Mutating a nanobody against a Mesorhizobium DUF982 protein

The target is a DUF982 domain-containing protein from Mesorhizobium.

Target sequence: MAKRTWFYPEVRLLLGRERINVNSLEQAAQILMSDDWPLHDRTCEHAAEMLVKALLGDVDVVEARRAFEAAAKEARILVR

Starting nanobody, numbered sequentially along the chain: QVQLQESGGGLVQAGGSLRLSCTASGRTFNILKRGWFRQAPGKEREFVATVRMINGKTDYADSVKGRFTISRDNAKNTVYLQMNSLKPEDTAVYYCAAGLSFYSNSAERFAYWGQGTQVTVSS

Predicted structure:
């Protein structure tokens, strides 16, 4: 059975004018790594590593979600 | 899951330039670092250059600093190695590599490898 790669609650983003709801590690990594992500600072680098580690099974999905949420907050795109 | 394909190798005179390309296909979303390694006959594979996919930060082996430049084109899933002021000692098979960690530039940290492209620098 494949390892769980989804999380709840979803992380909600406002990326430009577009609202995006993120509930999977793969989706989170794709968005975070994209040129559309507004700020690729140290918090973003940490989140990228956590997401990849979670996809490999080395880190809990909840911890990766937390890191992703923190990166969205630093980038000022996190919405309630 | 990820396939890497190098191109652009060949024969060039010392002092010349060459540009290598490495195109990635497949599920590339978790690739955090891409880079180039090279291996001359009878020698161990050595680190040449890397770029972090998230912010474009680069790192180079001392032997190539100032002469080689790694760059990326995210739209094409491609990294390049611009090699200037080539020397006979740059002769090697050049391999592109992709890693799942920022942690180090050692070869064992890279999960995916191309088949290699020959670069030959004549004196």
């Amino acid at each position: 059975m494949a390892k769980r790669t989804w999380f709840y609650p979803e992380v909600r983003l406002l990326l430009g004018r577009e609202r995006i709801n993120v509930n999977s590690l793969e989706q989170a990594a794709q968005i975070l790594m994209s040129d559309d992500w507004p700020l690729h600072d140290r918090t973003c680098e940490h989140a990228a590593e956590m997401l990849v580690k979670a996809l490999l099974g080395d880190v809990d999905v909840v911890e990766a979600r937390r890191a992703f949420e923190a990166a969205a907050k630093e980038a000022r795109i996190l919405v309630r | 899951q990820v396939q890497l394909q190098e191109s652009g190798g060949g024969l060039v005179q010392a002092g010349g330039s060459l540009r290598l390309s490495c195109t990635a296909s497949g599920r590339t979303f978790n690739i955090l670092k891409r880079g180039w390694f090279r291996q001359a006959p009878g020698k161990e594979r050595e680190f040449v250059a890397t770029v972090r996919m998230i912010n474009g930060k680069t790192d180079y082996a001392d032997s190539v600093k100032g002469r080689f430049t790694i760059s990326r084109d995210n739209a094409k899933n491609t990294v390049y190695l611009q090699m200037n002021s080539l020397k006979p000692e740059d002769t090697a098979v050049y391999y592109c590599a992709a890693g799942l960690s920022f942690y180090s530039n050692s070869a064992e940290r890279f999960a995916y490898w191309g088949q290699g492209t020959q670069v030959t620098v004549s004196s």

All structures and outcomes here are computed predictions rather than measurements, and real binding may differ.

How do R34M in the binder's CDR1 loop and G99A in CDR3 change affinity? The starting design, our first reference, has no reliable placement on the target, so Arg34 and Gly99 have no contacts to name. Predicted affinity is about the same. This candidate cannot be placed either, and the reference stays.

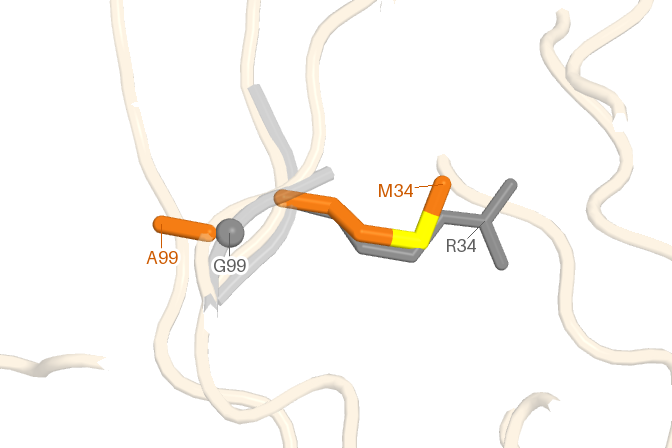
R34M and G99A, with old side chains gray and new ones orange; target residues, otherwise blue, are too distant to draw. Throughout, dashed lines are the polar contacts of just the one model drawn; the text counts only contacts that most of the models share.

Do F29N in CDR1 and L100Y in CDR3 improve or worsen binding? Neither Phe29 nor Leu100 has an established partner. The pair is predicted to worsen it and is dropped, with no trustworthy structure to say why.

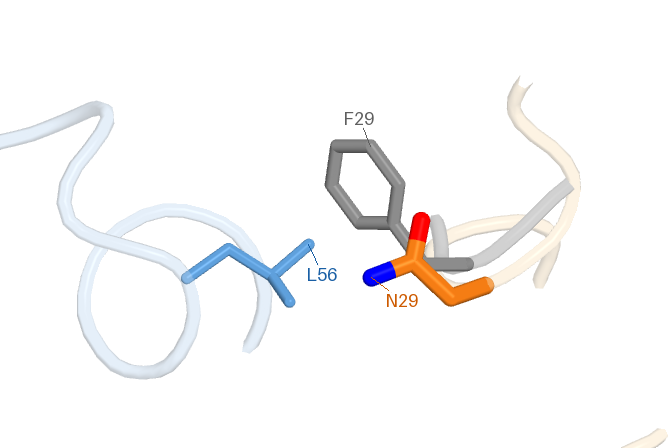
F29N near target Leu56, with the old binder laid onto the new pose.

What do N55Y in CDR2 and S101R in CDR3 do to the bound state? The contacts of Asn55 and Ser101 are likewise unknown. The bound state is expected to be destabilised. The placement remains uncertain, and we keep the reference.

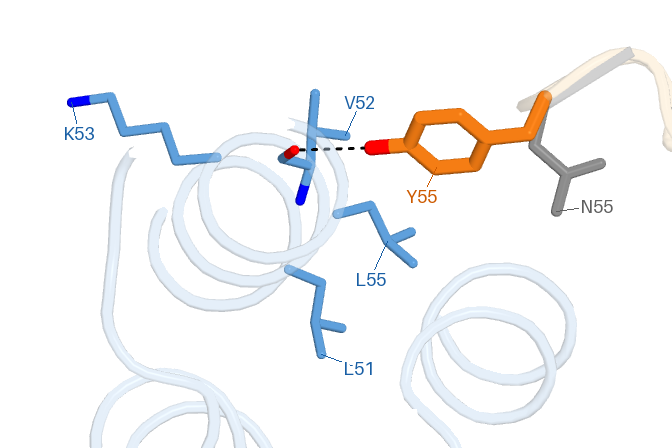
N55Y near target Leu51, Val52, Lys53 and Leu55, with the old binder laid onto the new pose.

Would I54N in CDR2 and L100T hurt how this binder sticks? We cannot say what Ile54 or Leu100 touches. Yes, they are predicted to hurt. Both trade a hydrophobic side chain for a polar one, but no dependable contacts explain the loss.

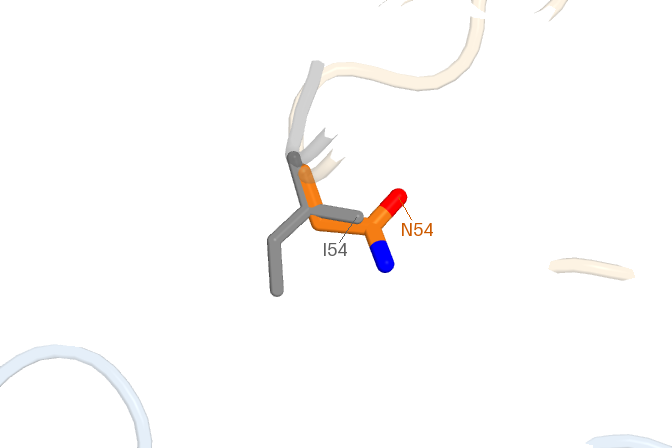
I54N, with the old binder laid onto the new pose and no target residue near enough to draw.

How does affinity respond to N55R together with F102L in CDR3? Asn55 and Phe102 have no defined partners. Predicted affinity rises, and this candidate becomes the reference. The binder now has a clear placement: Arg55 lies against target Asp41, Arg42 and Glu45, and Leu102 against target Glu45 and Glu49. The acidic neighbours may suit arginine despite the like charge of Arg42, though neither mutation can be credited alone.

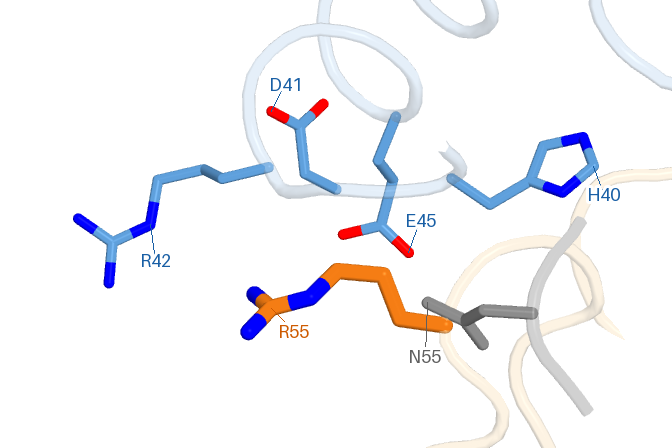
N55R with target His40, Asp41, Arg42 and Glu45.

Can you tell whether F29Y and I54V improve or worsen binding? Phe29 touches target Glu26, Ala29, Gln30 and Leu55, while Ile54 sits among target Met33, His40, Cys44, Glu45 and Ala48. They improve predicted binding, and both join the reference. Tyr29 keeps the same partners, Val54 gives up Ala48, and binder Arg27 loses a salt bridge to target Glu26. These contacts do not explain the gain.

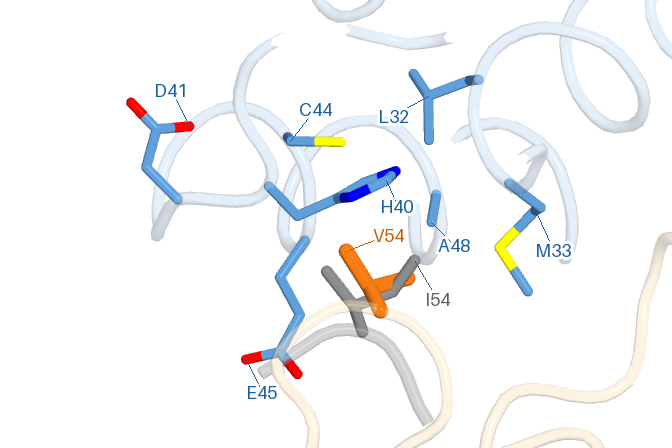
I54V with target residues including Met33, His40, Cys44, Glu45 and Ala48.

How would you characterise the impact of V54S and L100Y? Val54 nestles against target Met33, His40, Cys44 and Glu45, and Leu100 meets target Leu56. The modelled bound state is greatly destabilised, and the binder loses its clear placement. Serine may be too small and polar for that partly hydrophobic patch, or tyrosine may fit poorly beside Leu56.

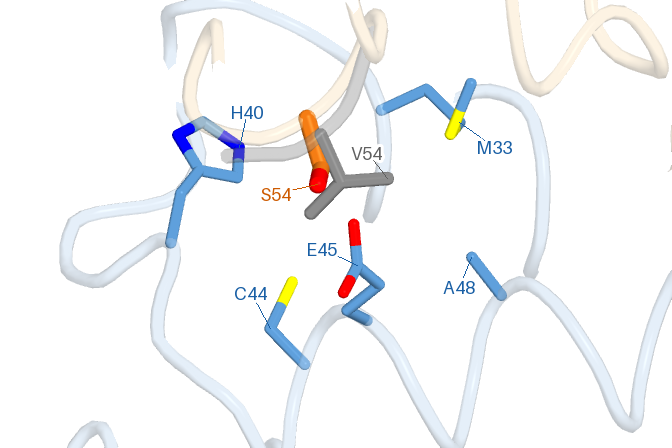
V54S laid onto the earlier pose, with target Met33, His40, Cys44, Glu45 and Ala48.

Would V54F and R55N hurt? Val54 occupies the patch around target Met33 and Cys44, and Arg55 touches target Asp41, Arg42 and Glu45. Yes, they are predicted to hurt badly, leaving no reliable placement. Phenylalanine could crowd the patch, while returning to asparagine removes reach and charge; either might be responsible.

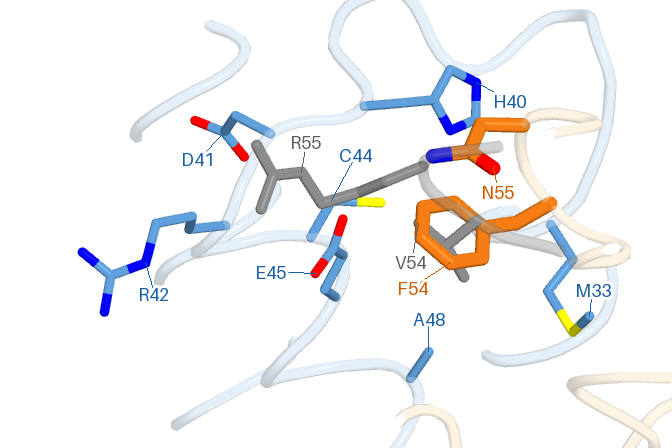
V54F and R55N with target residues including Met33, Asp41, Arg42, Cys44 and Glu45.

How do L100W and L102K change affinity? Leu100 rests on target Leu56, and Leu102 on target Glu45 and Glu49. Expected affinity falls sharply, and the new contacts are uncertain. Lysine beside two glutamates sounds attractive, but leucine may serve better by packing against their carbon chains. The bulk of tryptophan could equally be the trouble.

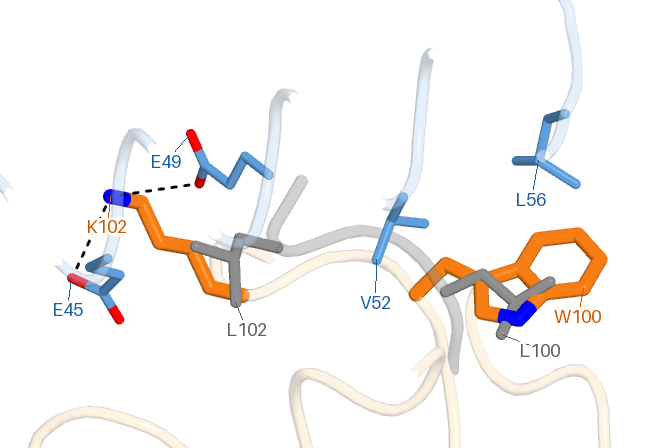
L100W and L102K with target Glu45, Glu49, Val52 and Leu56.

Does R55Y alone improve or worsen binding? Arg55 lies along target Asp41, Arg42 and Glu45. Predicted binding is far worse. Tyrosine touches the same residues and removes the like charge beside Arg42, so touching them is apparently not enough. Arginine's attraction to Asp41 and Glu45 probably outweighs that repulsion.

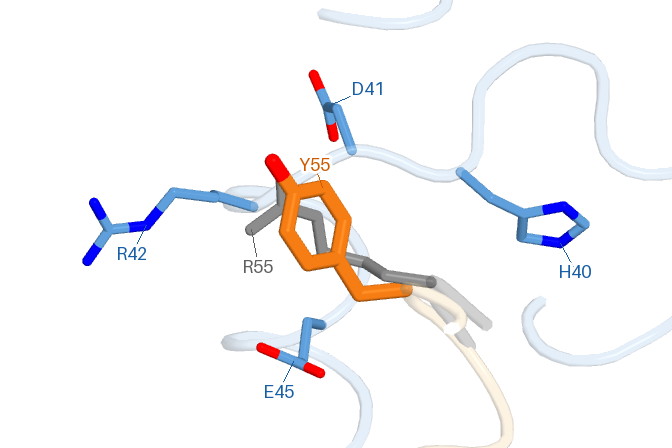
R55Y with target His40, Asp41, Arg42 and Glu45.

What happens to the bound state with Y29T and L102K? Tyr29 covers target Glu26, Ala29, Gln30 and Leu55, and Leu102 meets target Glu45 and Glu49. It is predicted to be strongly destabilised, with no settled placement. Losing the ring, the leucine or both could be the cause.

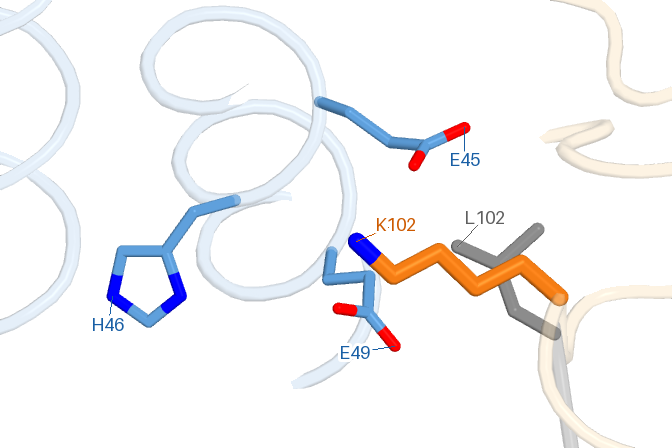
L102K laid onto the earlier pose, with target Glu45, His46 and Glu49.

Would R55H weaken the binder's hold? Again we replace the arginine beside target Asp41, Arg42 and Glu45. Yes, a large loss is predicted, and the placement becomes uncertain. Histidine is shorter and mostly neutral, so this agrees with the tyrosine result in suggesting a need for a long, positive side chain.

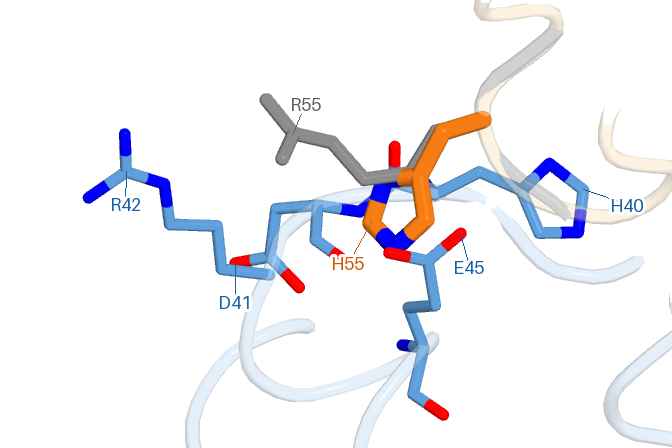
R55H laid onto the earlier pose, with target His40, Asp41, Arg42 and Glu45.

What does V54Y do to affinity? Val54 contacts target Met33, His40, Cys44 and Glu45. Computed affinity drops steeply, and no contacts can be assigned. This time position 54 is isolated, and a site that accepts valine or isoleucine probably lacks room for an aromatic ring.

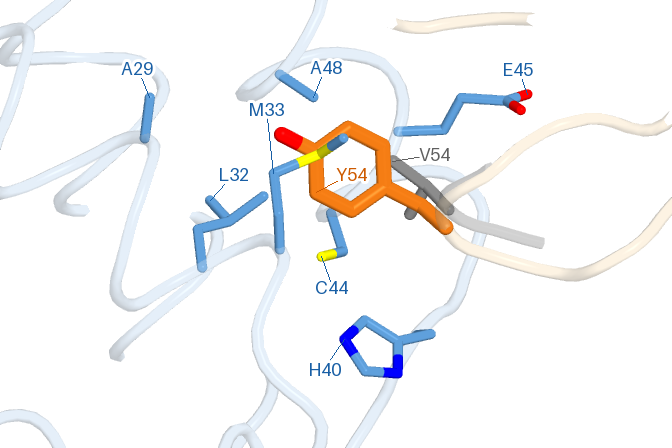
V54Y laid onto the earlier pose, with target residues including Met33, His40, Cys44 and Glu45.

Is binding better or worse with I31N and V54A? Ile31 in CDR1 only grazes target Met33, while Val54 sits against that residue and target His40, Cys44 and Glu45. It is predicted to be much worse, without a dependable placement. Alanine may underfill the site, although the change at position 31 could contribute.

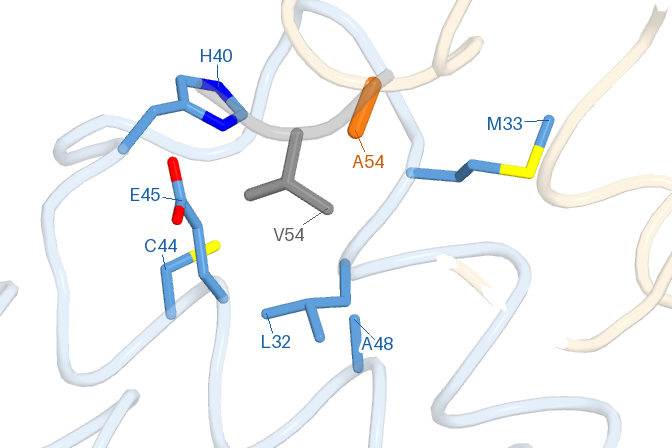
V54A with target Leu32, Met33, His40, Cys44, Glu45 and Ala48.

How would you describe the effect of Y29T by itself? Tyr29 spans target Glu26, Ala29, Gln30 and Leu55. The modelled complex is severely destabilised, and its arrangement is unclear. Threonine probably cannot cover the surface that phenylalanine and tyrosine both reach. Since this mutation is so damaging alone, its earlier pairing tells us little about L102K.

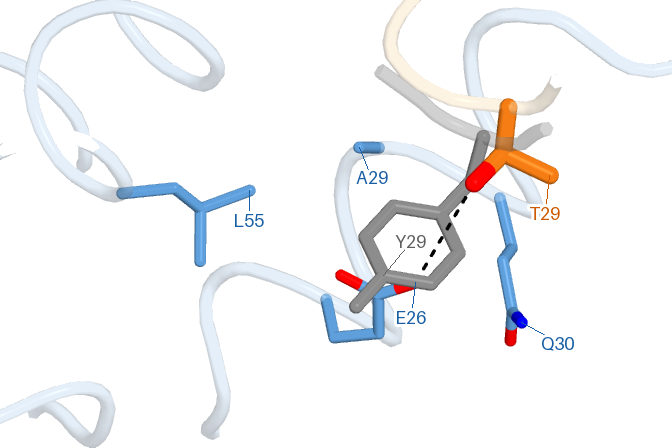
Y29T with target Glu26, Ala29, Gln30 and Leu55.

Would R52H and L102Y hurt binding? Arg52 in CDR2 forms a salt bridge with target Glu45, and Leu102 touches target Glu45 and Glu49. Yes, they are expected to hurt greatly, and the binder cannot be placed reliably. Histidine would probably forfeit the salt bridge and tyrosine may be too bulky, but we cannot separate the effects.

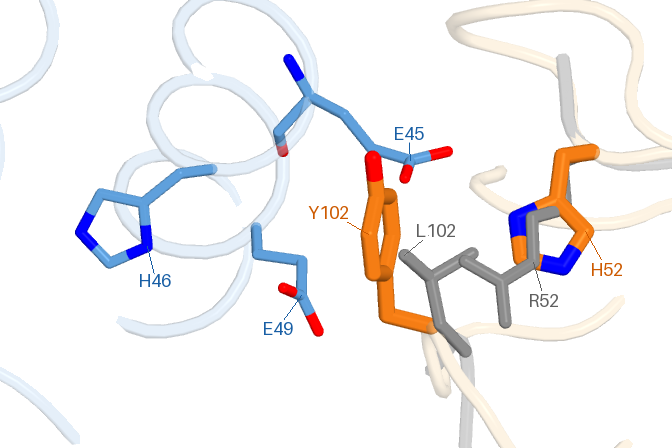
R52H and L102Y laid onto the earlier pose, with target Glu45, His46 and Glu49.

How does N30L in CDR1 change affinity? Asn30 lies against target Val52. Predicted affinity rises greatly, and this candidate becomes the reference. Leu30 rests on target Leu55 instead, which binder Tyr29 also touches. Replacing a polar amide with leucine probably suits this hydrophobic face of the target helix and shields more of it from water.

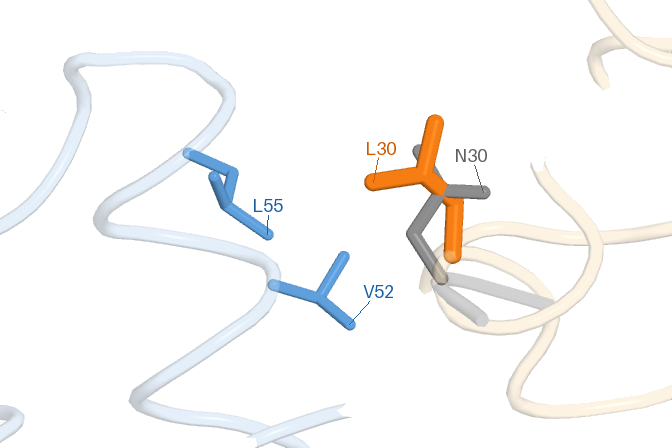
N30L with target Val52 and Leu55.

That candidate is the best overall. It carries F29Y, N30L, I54V, N55R and F102L, has a confidently modelled interface, and is predicted to bind far better than the start.

Final sequence: QVQLQESGGGLVQAGGSLRLSCTASGRTYLILKRGWFRQAPGKEREFVATVRMVRGKTDYADSVKGRFTISRDNAKNTVYLQMNSLKPEDTAVYYCAAGLSLYSNSAERFAYWGQGTQVTVSS

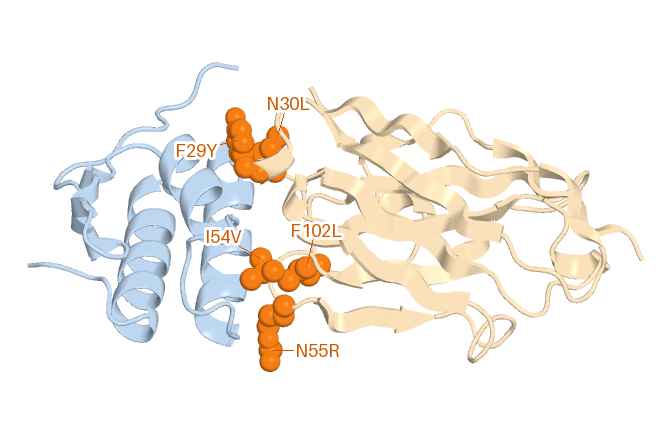
The whole final complex, with the target pale blue, the binder pale orange and side chains that differ from the start as orange spheres.

So what does this target want from a binder? The predictions favor leucines along one target helix: binder Leu30 on Leu55, binder Leu32 on Ala48, Glu49 and Val52, binder Leu100 on Leu56, and binder Leu102 on Glu45 and Glu49. Of these, only Leu30 is supported by a lone mutation. They also favor an aromatic ring at binder position 29 and a medium, branched hydrophobic residue at 54, against target Met33 and Cys44. Around target Asp41 and Glu45 they favor positive charge, from binder Arg55 and probably the salt bridge of binder Arg52.

The clearest things to avoid in the binder are threonine at 29, tyrosine at 54, and tyrosine or histidine at 55. Shrinking position 54 below valine, or replacing Arg52, Leu100 or Leu102, also looks unfavorable, though that evidence comes only from paired mutations.